# Mutating a nanobody against a peptidylprolyl isomerase

The surface this nanobody covered on its target, a peptidylprolyl isomerase, was an aromatic pocket rimmed by loops bearing both charged and hydrophobic side chains.

Target sequence: MSDIEAKWTVEEVNGDSVSKKDLVSYLQESGNNDFLVAHKLNGKLASVVKTAKKPALVAAYKTLFETKQFRSSNEAPASEVKKEKTVAHENKAEKEQVVEEAKYTKKVSKKGSGDRMPKKGDRVSVFYTGRLENGTEFDSNVKAKGRKAPTPLVFKVGTGRVIRGWDEALMTMVKGEKATLTIQPDWAYGQRGVEAAGIPPNATLIFDVELVDLE

Starting nanobody: EVQLVESGGGLVQPGRSLTLSCAASGFDYFFNFSGWYRQAPGKQRELVAAILGTRTNYADSVKGRFTISRDNAKNSIYLQMNSLRPEDTALYYCAKLRGTYSGGRSVRSRLYWGQGTQVTVSS

The two are predicted to dock like this:
């Protein structure tokens, strides 16, 4: 039987050759964020090593491979998974209401057809024009380039490949629908913005979008 | 898995041109900030050129000589470097923004870097 995904045997992790630091480092690199929070492995390496007990780390190691809760490349680093969950416990009712509140508006300008809306993971094809609040266009794929017809942007919706305002809004659209999206900063580039590209802190973004295809 | 791979650096004489390329894999985030940064020996890393959508921004020292561009189909960004000067000698890095969001409370974004490609301008 091959032990291809495990770095250490059960005997090795219980022995002196594998330290608490080794286990925390490996678990933080290998486990997804849900796994890390469940086992109190989120946070900075040094802090977690100070508080963790080796028997608990060994149990988490075994659980990782039993449940296969492995980290993907799209997850935030373990050190950035933080106390927001502790604060959330203290303000649960208010946070639940805030989490459900949309941070965009949609104004339909042309009705689409049918009743099928994209689901998470569906491939969508989109034409768009994006502007800052001051009206400055920052991107568009609707314009022909010479004699070449424009090509829509194709991506898997609901997977964090676009700003959240797009992921949420496109899953409410049907094929052929055109809409204007006004997306608040929290569902775009946030308080930080992207200053090097001229997107200021707390920028609201305005998009004219057309969902041209849904697969 | 996210990767950024720069290429196109080298040794050139002043006044010549180079084109740097950055191939991105594992990125499919279409409003990504993309940029070129450089770091000369003993100096801090500085922005050279940036692109988000159709907007570009350049350091004053390279305006009119360098052009950033993007090919979304190839998931690549480029830096055309004309009229090169010895002061342009540096390790050039491609950078791209990758966003994440958690629990609907905030957009978290992180700037990712390639390994760099060396440009040396010397007679």
């Amino acid at each position: 039987m091959s032990d291809i995904e495990a770095k250490w045997t059960v005997e090795e992790v219980n022995g002196d050759s594998v330290s608490k630091k080794d286990l925390v480092s490996y678990l933080q690199e290998s486990g997804n964020n849900d796994f890390l929070v469940a086992h109190k492995l989120n946070g900075k390496l040094a802090s977690v090593v100070k508080t963790a007990k080796k028997p608990a780390l060994v149990a988490a190691y075994k659980t990782l491979f039993e449940t296969k809760q492995f980290r993907s490349s799209n997850e935030a680093p373990a050190s950035e998974v933080k106390k927001e969950k502790t604060v959330a416990h203290e303000n649960k009712a208010e946070k639940e209401q805030v989490v459900e509140e949309a941070k965009y508006t949609k104004k339909v300008s042309k009705k689409g057809s049918g009743d099928r809306m994209p689901k998470k993971g569906d491939r969508v094809s989109v034409f768009y024009t994006g502007r800052l609040e001051n009206g400055t266009e920052f991107d568009s794929n609707v314009k022909a380039k010479g004699r070449k017809a424009p090509t829509p942007l194709v991506f898997k919706v609901g997977t964090g490949r676009v700003i959240r305002g797009w992921d949420e809004a496109l899953m409410t659209m049907v094929k052929g629908e055109k809409a204007t999206l006004t997306i608040q900063p929290d569902w775009a580039y946030g308080q930080r913005g992207v200053e090097a590209a001229g997107i200021p802190p707390n920028a609201t973004l305005i998009f004219d979008v057309e969902l041209v295809d849904l697969e | 898995e996210v990767q950024l791979v720069e290429s196109g650096g080298g040794l050139v004489q002043p006044g010549r041109s180079l084109t740097l390329s950055c191939a991105a894999s594992g990125f499919d985030y279409f409003f990504n900030f993309s940029g070129w940064y450089r770091q000369a020996p003993g100096k801090q890393r500085e922005l050279v050129a940036a692109i988000l959508g159709t907007r570009t921004n350049y350091a004053d020292s390279v305006k009119g000589r360098f052009t950033i561009s993007r090919d979304n189909a190839k998931n690549s960004i480029y830096l055309q470097m004309n009229s090169l000067r010895p002061e342009d000698t540096a390790l050039y890095y491609c950078a791209k923004l990758r966003g994440t969001y958690s629990g609907g409370r905030s957009v978290r974004s992180r700037l990712y870097w390639g390994q760099g490609t060396q440009v040396t301008v010397s007679s």

All structures and binding changes were computed, not measured at the bench. Numbering runs sequentially along each chain, without an antibody scheme. Each mutant was made from the best nanobody so far, the running best.

## Tyrosine in place of Phe33, glutamine in place of Arg98, aspartate in place of Val107

Phe33, in the binding loop CDR1, lay against target Val194, Ala196 and Ala197; CDR3's Arg98 and Val107 had no steady partners. The takeaway was that predicted binding held steady, so the starting design stayed. Tyr33 kept the first two contacts and Gln98 grazed target Gly160, suggesting that little was added.

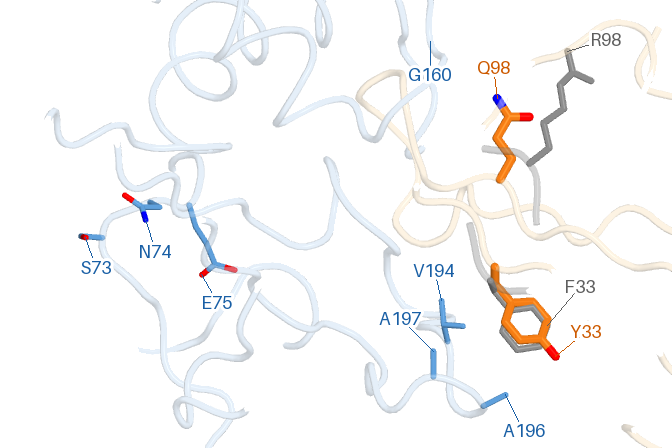
Tyrosine in place of Phe33 and glutamine in place of Arg98 (old gray, new orange), with target Gly160, Val194 and Ala196 (blue). Throughout, dashed lines are the polar contacts of just the one model drawn; the text counts only contacts that most of the models share.

## Isoleucine in place of Gly99, tryptophan in place of Ser109

In CDR3, Gly99 only brushed target Gly160, and Ser109 made no lasting contact. Relative to the running best, this mutant was predicted to bind better, and replaced it. In a shifted pose, Ile99 met target Tyr189, while Trp109 lay against target Arg192 and hydrogen-bonded to Gly193's backbone. Either larger side chain may have helped by burying more surface.

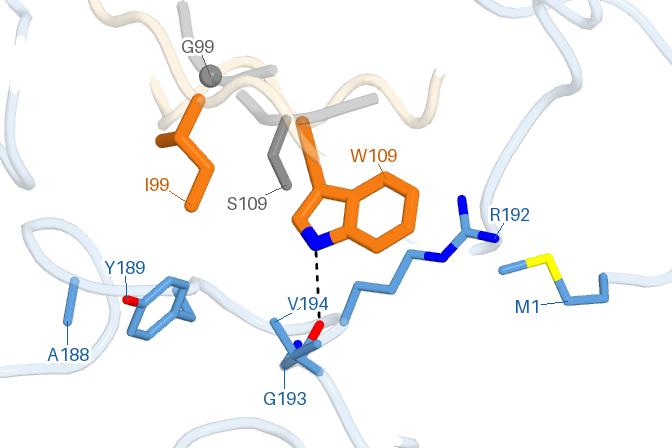
Isoleucine in place of Gly99 and tryptophan in place of Ser109, with target Tyr189, Arg192 and Gly193.

## Tyrosine in place of Phe30

CDR1's Phe30 touched target Leu153 and Phe155. What this mutation did, basically, was boost predicted binding, and it was kept. Tyr30 touched target Phe155 and Arg161, and the pose shifted, bringing binder Tyr101 against target Ile163, Asp186 and Trp187. A hydroxyl-bearing ring may suit this partly aromatic, partly charged rim.

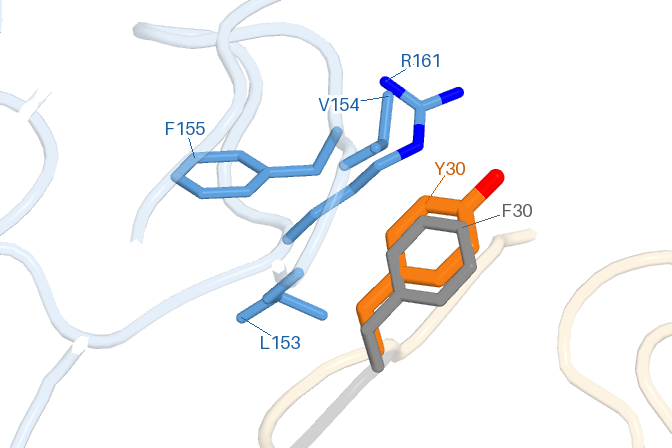
Tyrosine in place of Phe30, with target Leu153, Phe155 and Arg161.

## Glutamate in place of Asp28, arginine in place of Phe31, tyrosine in place of Arg55

In CDR1, Asp28 formed a salt bridge with target Arg161, and Phe31 occupied the pocket of Tyr128, Val162, Trp166 and Phe207. CDR2's Arg55 hydrogen-bonded to target Phe138's backbone. Versus the running best, the prediction was far weaker, and the mutant was dropped. No reliable pose emerged; burying arginine's charge among hydrophobic residues was one plausible cause.

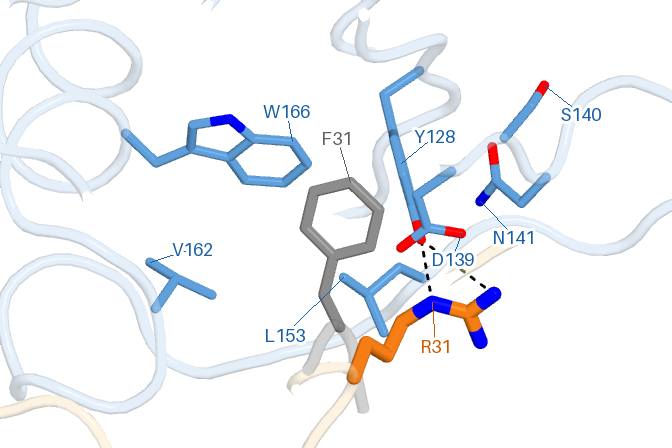
Arginine in place of Phe31, with target Tyr128, Val162 and Trp166.

## Glycine in place of Thr54, tyrosine in place of Gly103

CDR2's Thr54 hydrogen-bonded to target Asp139 and Ser140 and touched Asn141; CDR3's Gly103 grazed target Val99. Given these mutations, the binder was expected to bind far worse, and neither was kept. Its placement became uncertain, so lost hydrogen bonds or altered loop flexibility remained guesses.

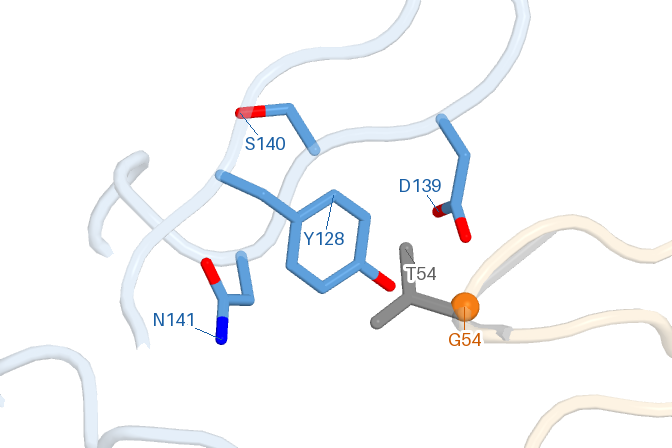
Glycine in place of Thr54, overlaid on the earlier pose, with target Asp139, Ser140 and Asn141.

## Glutamate in place of Thr54

Thr54, beside target Asp139, Ser140 and Asn141, now changed alone. The takeaway was improved predicted binding and a new running best. Glu54 kept a backbone hydrogen bond to target Asp139, touched the other two and added a salt bridge to target Lys145, which may explain the gain.

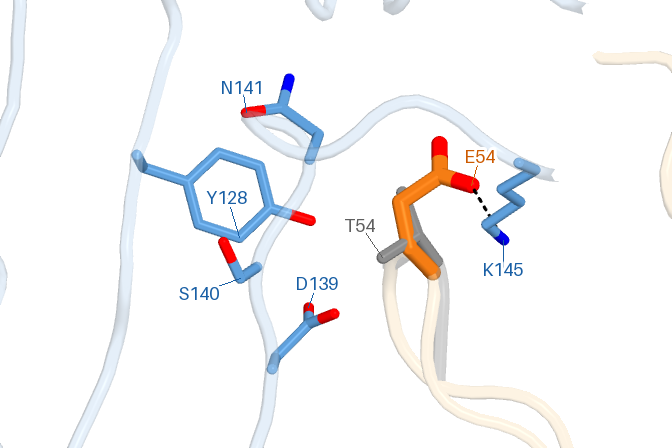
Glutamate in place of Thr54, with target Asp139, Asn141 and Lys145.

## Arginine in place of Asp28

Asp28 still paired with target Arg161. Relative to the running best, predicted binding was about the same, and aspartate stayed. Arg28 put two positive charges close together, so the salt bridge apparently mattered little.

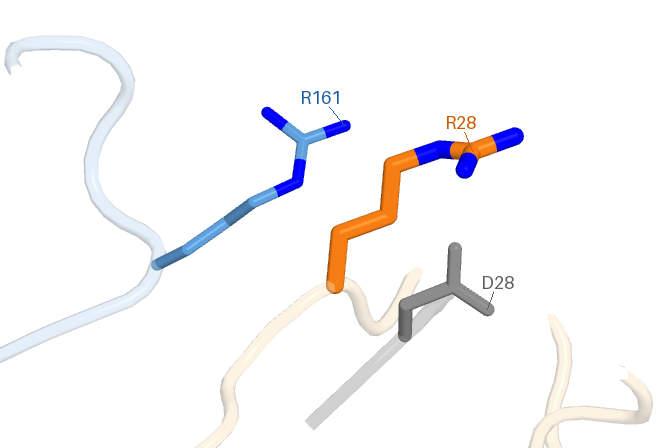
Arginine in place of Asp28, with target Arg161.

## Tyrosine in place of Phe31, proline in place of Gly103, threonine in place of Leu111

Phe31 sat in the pocket, while CDR3's Gly103 and Leu111 skimmed target Glu100 and Ser73, respectively. Basically, these mutations sharply reduced predicted binding, and they were discarded. No dependable structure resulted. A buried hydroxyl or a proline-stiffened loop could have been responsible.

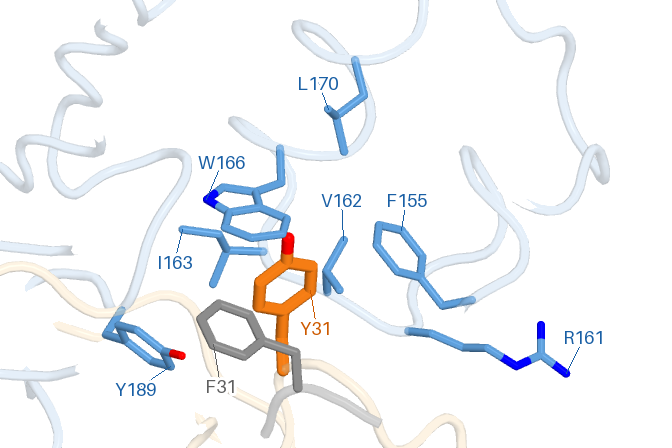
Tyrosine in place of Phe31, overlaid on the earlier pose, with target Val162, Trp166 and Tyr189.

## Leucine in place of Glu54, aspartate in place of Tyr101, tyrosine in place of Arg105

Glu54 paired with target Lys145. In CDR3, Tyr101 lay against target Ile163, Arg164, Asp186 and Trp187, and Arg105 brushed target Glu5. Against the running best, this mutant was computed to be far weaker and was set aside. Its pose was unresolved, but Asp101 would have removed a broad ring and might have repelled target Asp186.

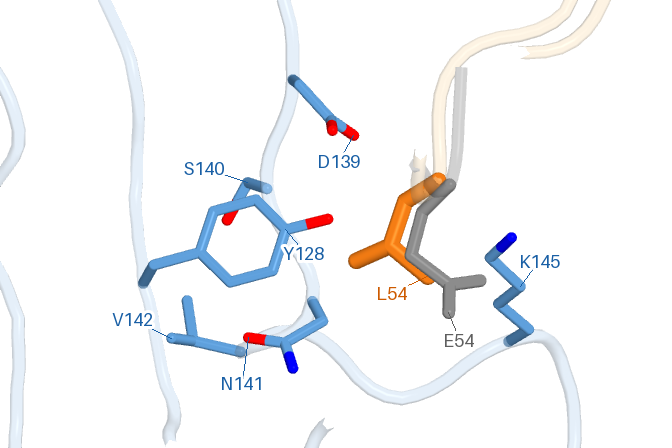
Leucine in place of Glu54, overlaid on the earlier pose, with target Asp139 and Lys145.

## Glutamine in place of Asp28, leucine in place of Phe31, phenylalanine in place of Leu52

Asp28 paired with target Arg161, Phe31 filled the pocket, and CDR2's Leu52 touched target Tyr189, Ala197 and Ile199. Given all three mutations, the binder was expected to bind better, and they were carried forward. Gln28 lost the salt bridge, Leu31 still reached target Tyr128 and Trp166, and Phe52 added target Phe138, Asp139 and Val194. That wider packing may have helped, though the contributions were not separated.

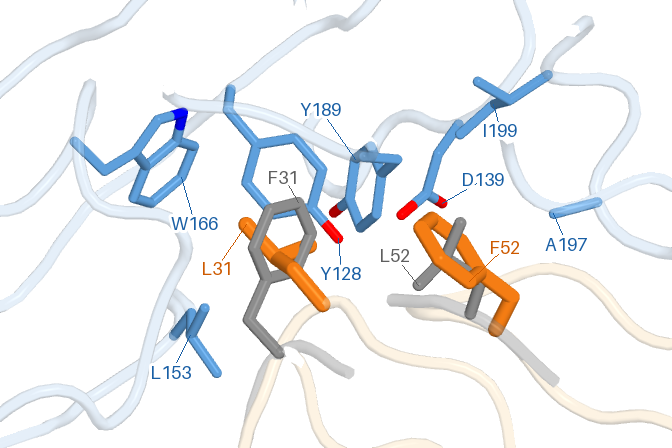
Leucine in place of Phe31 and phenylalanine in place of Leu52, with target Tyr128, Trp166, Tyr189 and Ile199.

## Alanine in place of Phe52

Phe52 spanned from target Phe138 and Asp139 to Tyr189, Val194, Ala197 and Ile199. The takeaway was that predicted binding deteriorated greatly, so phenylalanine stayed. Ala52 reached only target Ala197, suggesting that the ring filled an important space.

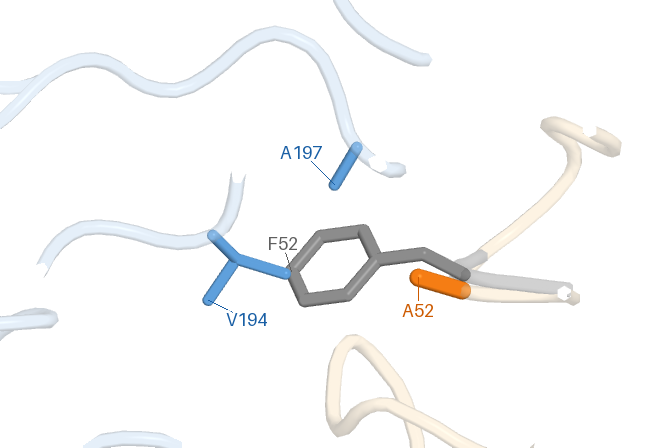
Alanine in place of Phe52, with target Val194 and Ala197.

## Valine in place of Leu31, glycine in place of Phe52, alanine in place of Val107

Leu31 and Phe52 covered the pocket and its edge; Val107 by now touched target Asp186 and Gly190. Relative to the running best, the mutant was predicted to bind far worse and was dropped. It could not be placed reliably. Judging from alanine at position 52, losing that ring might alone have sufficed.

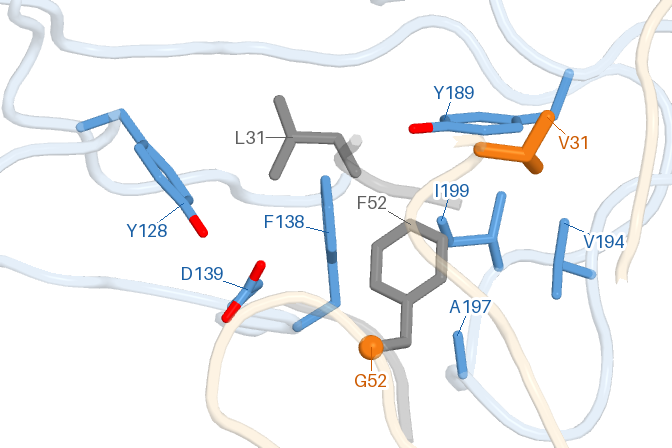
Valine in place of Leu31 and glycine in place of Phe52, overlaid on the earlier pose, with target Tyr128, Phe138 and Tyr189.

## Phenylalanine in place of Leu31, leucine in place of Phe33, glycine in place of Trp109

Leu31 touched target Tyr128 and Trp166, Phe33 target Val194 and Ala196, and Trp109 target Arg192 and Gly193. In essence, the mutations reduced modelled binding, and none was kept. Phe31 and Leu33 retained those partners, whereas Gly109 merely grazed target Arg192, making the missing tryptophan a plausible but unproven cause.

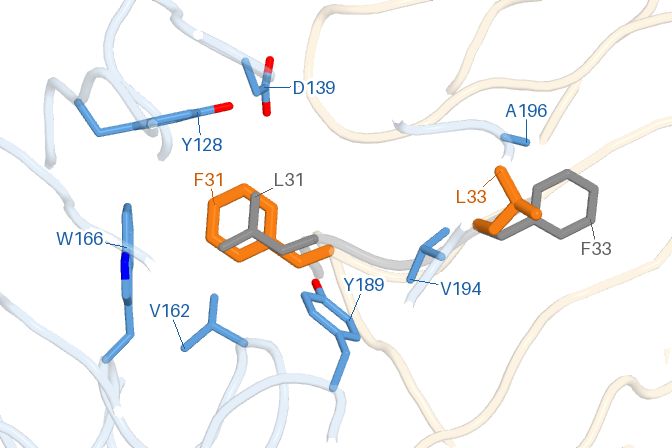
Phenylalanine in place of Leu31 and leucine in place of Phe33, with target Trp166, Val194 and Ala196.

## Tyrosine in place of Ile99

Ile99 rested on target Tyr189. Versus the running best, the prediction was weaker, and isoleucine stayed. Tyr99 instead met target Val10, and binder Tyr101 lost target Ile163, Arg164 and Asp186. The bulkier ring probably displaced CDR3.

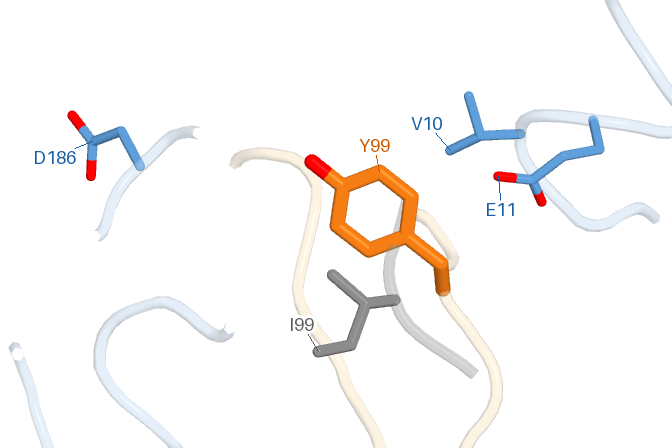
Tyrosine in place of Ile99, with target Val10, Glu11 and Asp186.

## Phenylalanine in place of Tyr30, glutamine in place of Glu54, glycine in place of Val107

Tyr30 touched target Leu153, Phe155 and Arg161; Glu54, target Asp139 through Asn141; and Val107, target Asp186 and Gly190. Given these mutations, the binder was expected to bind far worse, and the running best stood. Phe30 kept only target Leu153, Gln54 preserved its contacts, and Gly107 traded packing for a backbone hydrogen bond. The losses at positions 30 and 107 seemed the likelier causes.

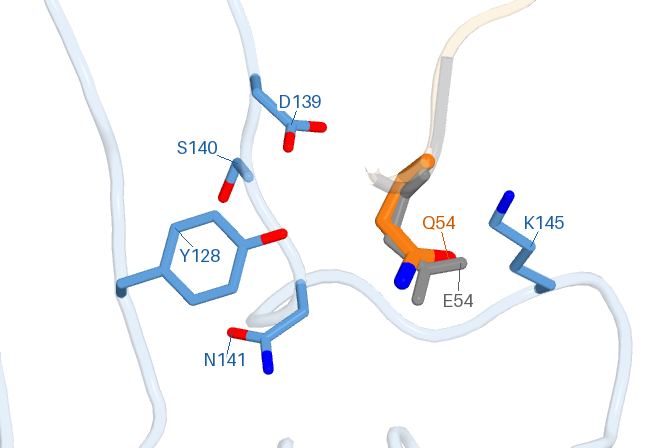
Glutamine in place of Glu54, with target Asp139, Ser140 and Asn141.

## Tryptophan in place of Tyr29, methionine in place of Glu54

CDR1's Tyr29 skimmed target Gly160 and Arg161; Glu54 lay along target Asp139 through Asn141, no longer paired with Lys145. The takeaway was essentially unchanged predicted binding, and neither mutation was adopted. Trp29 leaned on target Arg161 and Met54 kept glutamate's contacts, suggesting that charge at position 54 was dispensable by then.

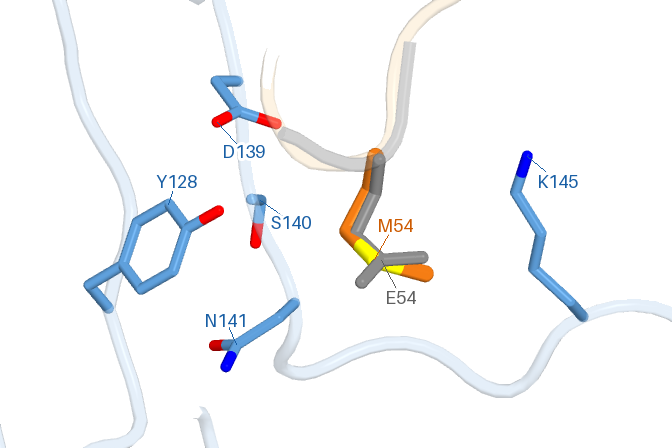
Methionine in place of Glu54, with target Asp139, Asn141 and Lys145.

## The overall best design

The best design carried glutamine in place of Asp28, tyrosine in place of Phe30, leucine in place of Phe31, phenylalanine in place of Leu52, glutamate in place of Thr54, isoleucine in place of Gly99 and tryptophan in place of Ser109. It was predicted to bind far better than the start, with a confidently modelled interface.

Final nanobody: EVQLVESGGGLVQPGRSLTLSCAASGFQYYLNFSGWYRQAPGKQRELVAAIFGERTNYADSVKGRFTISRDNAKNSIYLQMNSLRPEDTALYYCAKLRITYSGGRSVRWRLYWGQGTQVTVSS

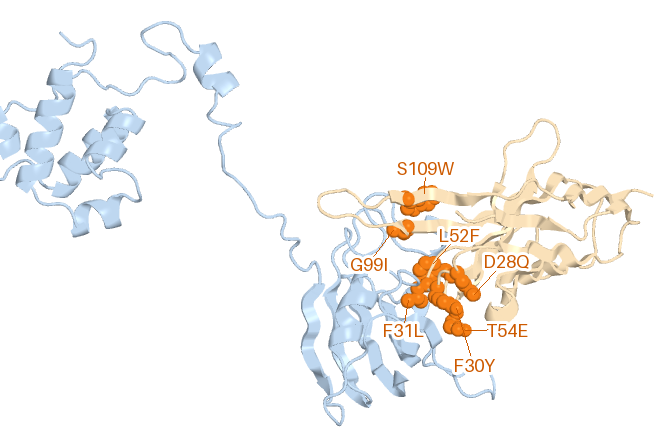
The final complex, with the target pale blue, the binder pale orange and mutated side chains as orange spheres.

## What this target wants from a binder

The predictions favored a hydrophobic center: leucine or phenylalanine at binder position 31 against target Tyr128 and Trp166, and phenylalanine at 52 between target Phe138 and Tyr189. Around it, they favored tyrosine at 30 beside target Phe155 and Arg161, and a long side chain such as glutamate at 54 along target Asp139 through Asn141. The favored CDR3 set Ile99 on target Tyr189, Tyr101 against target Trp187 and its neighbors, and Trp109 on target Arg192. Charge at binder position 28 appeared unimportant.

The predictions argued most directly against stripping position 52 to a tiny side chain or putting tyrosine at 99. Arginine or tyrosine at 31, aspartate at 101, and glycine at 54, 107 or 109 also looked worth avoiding, though each was tried only alongside other mutations.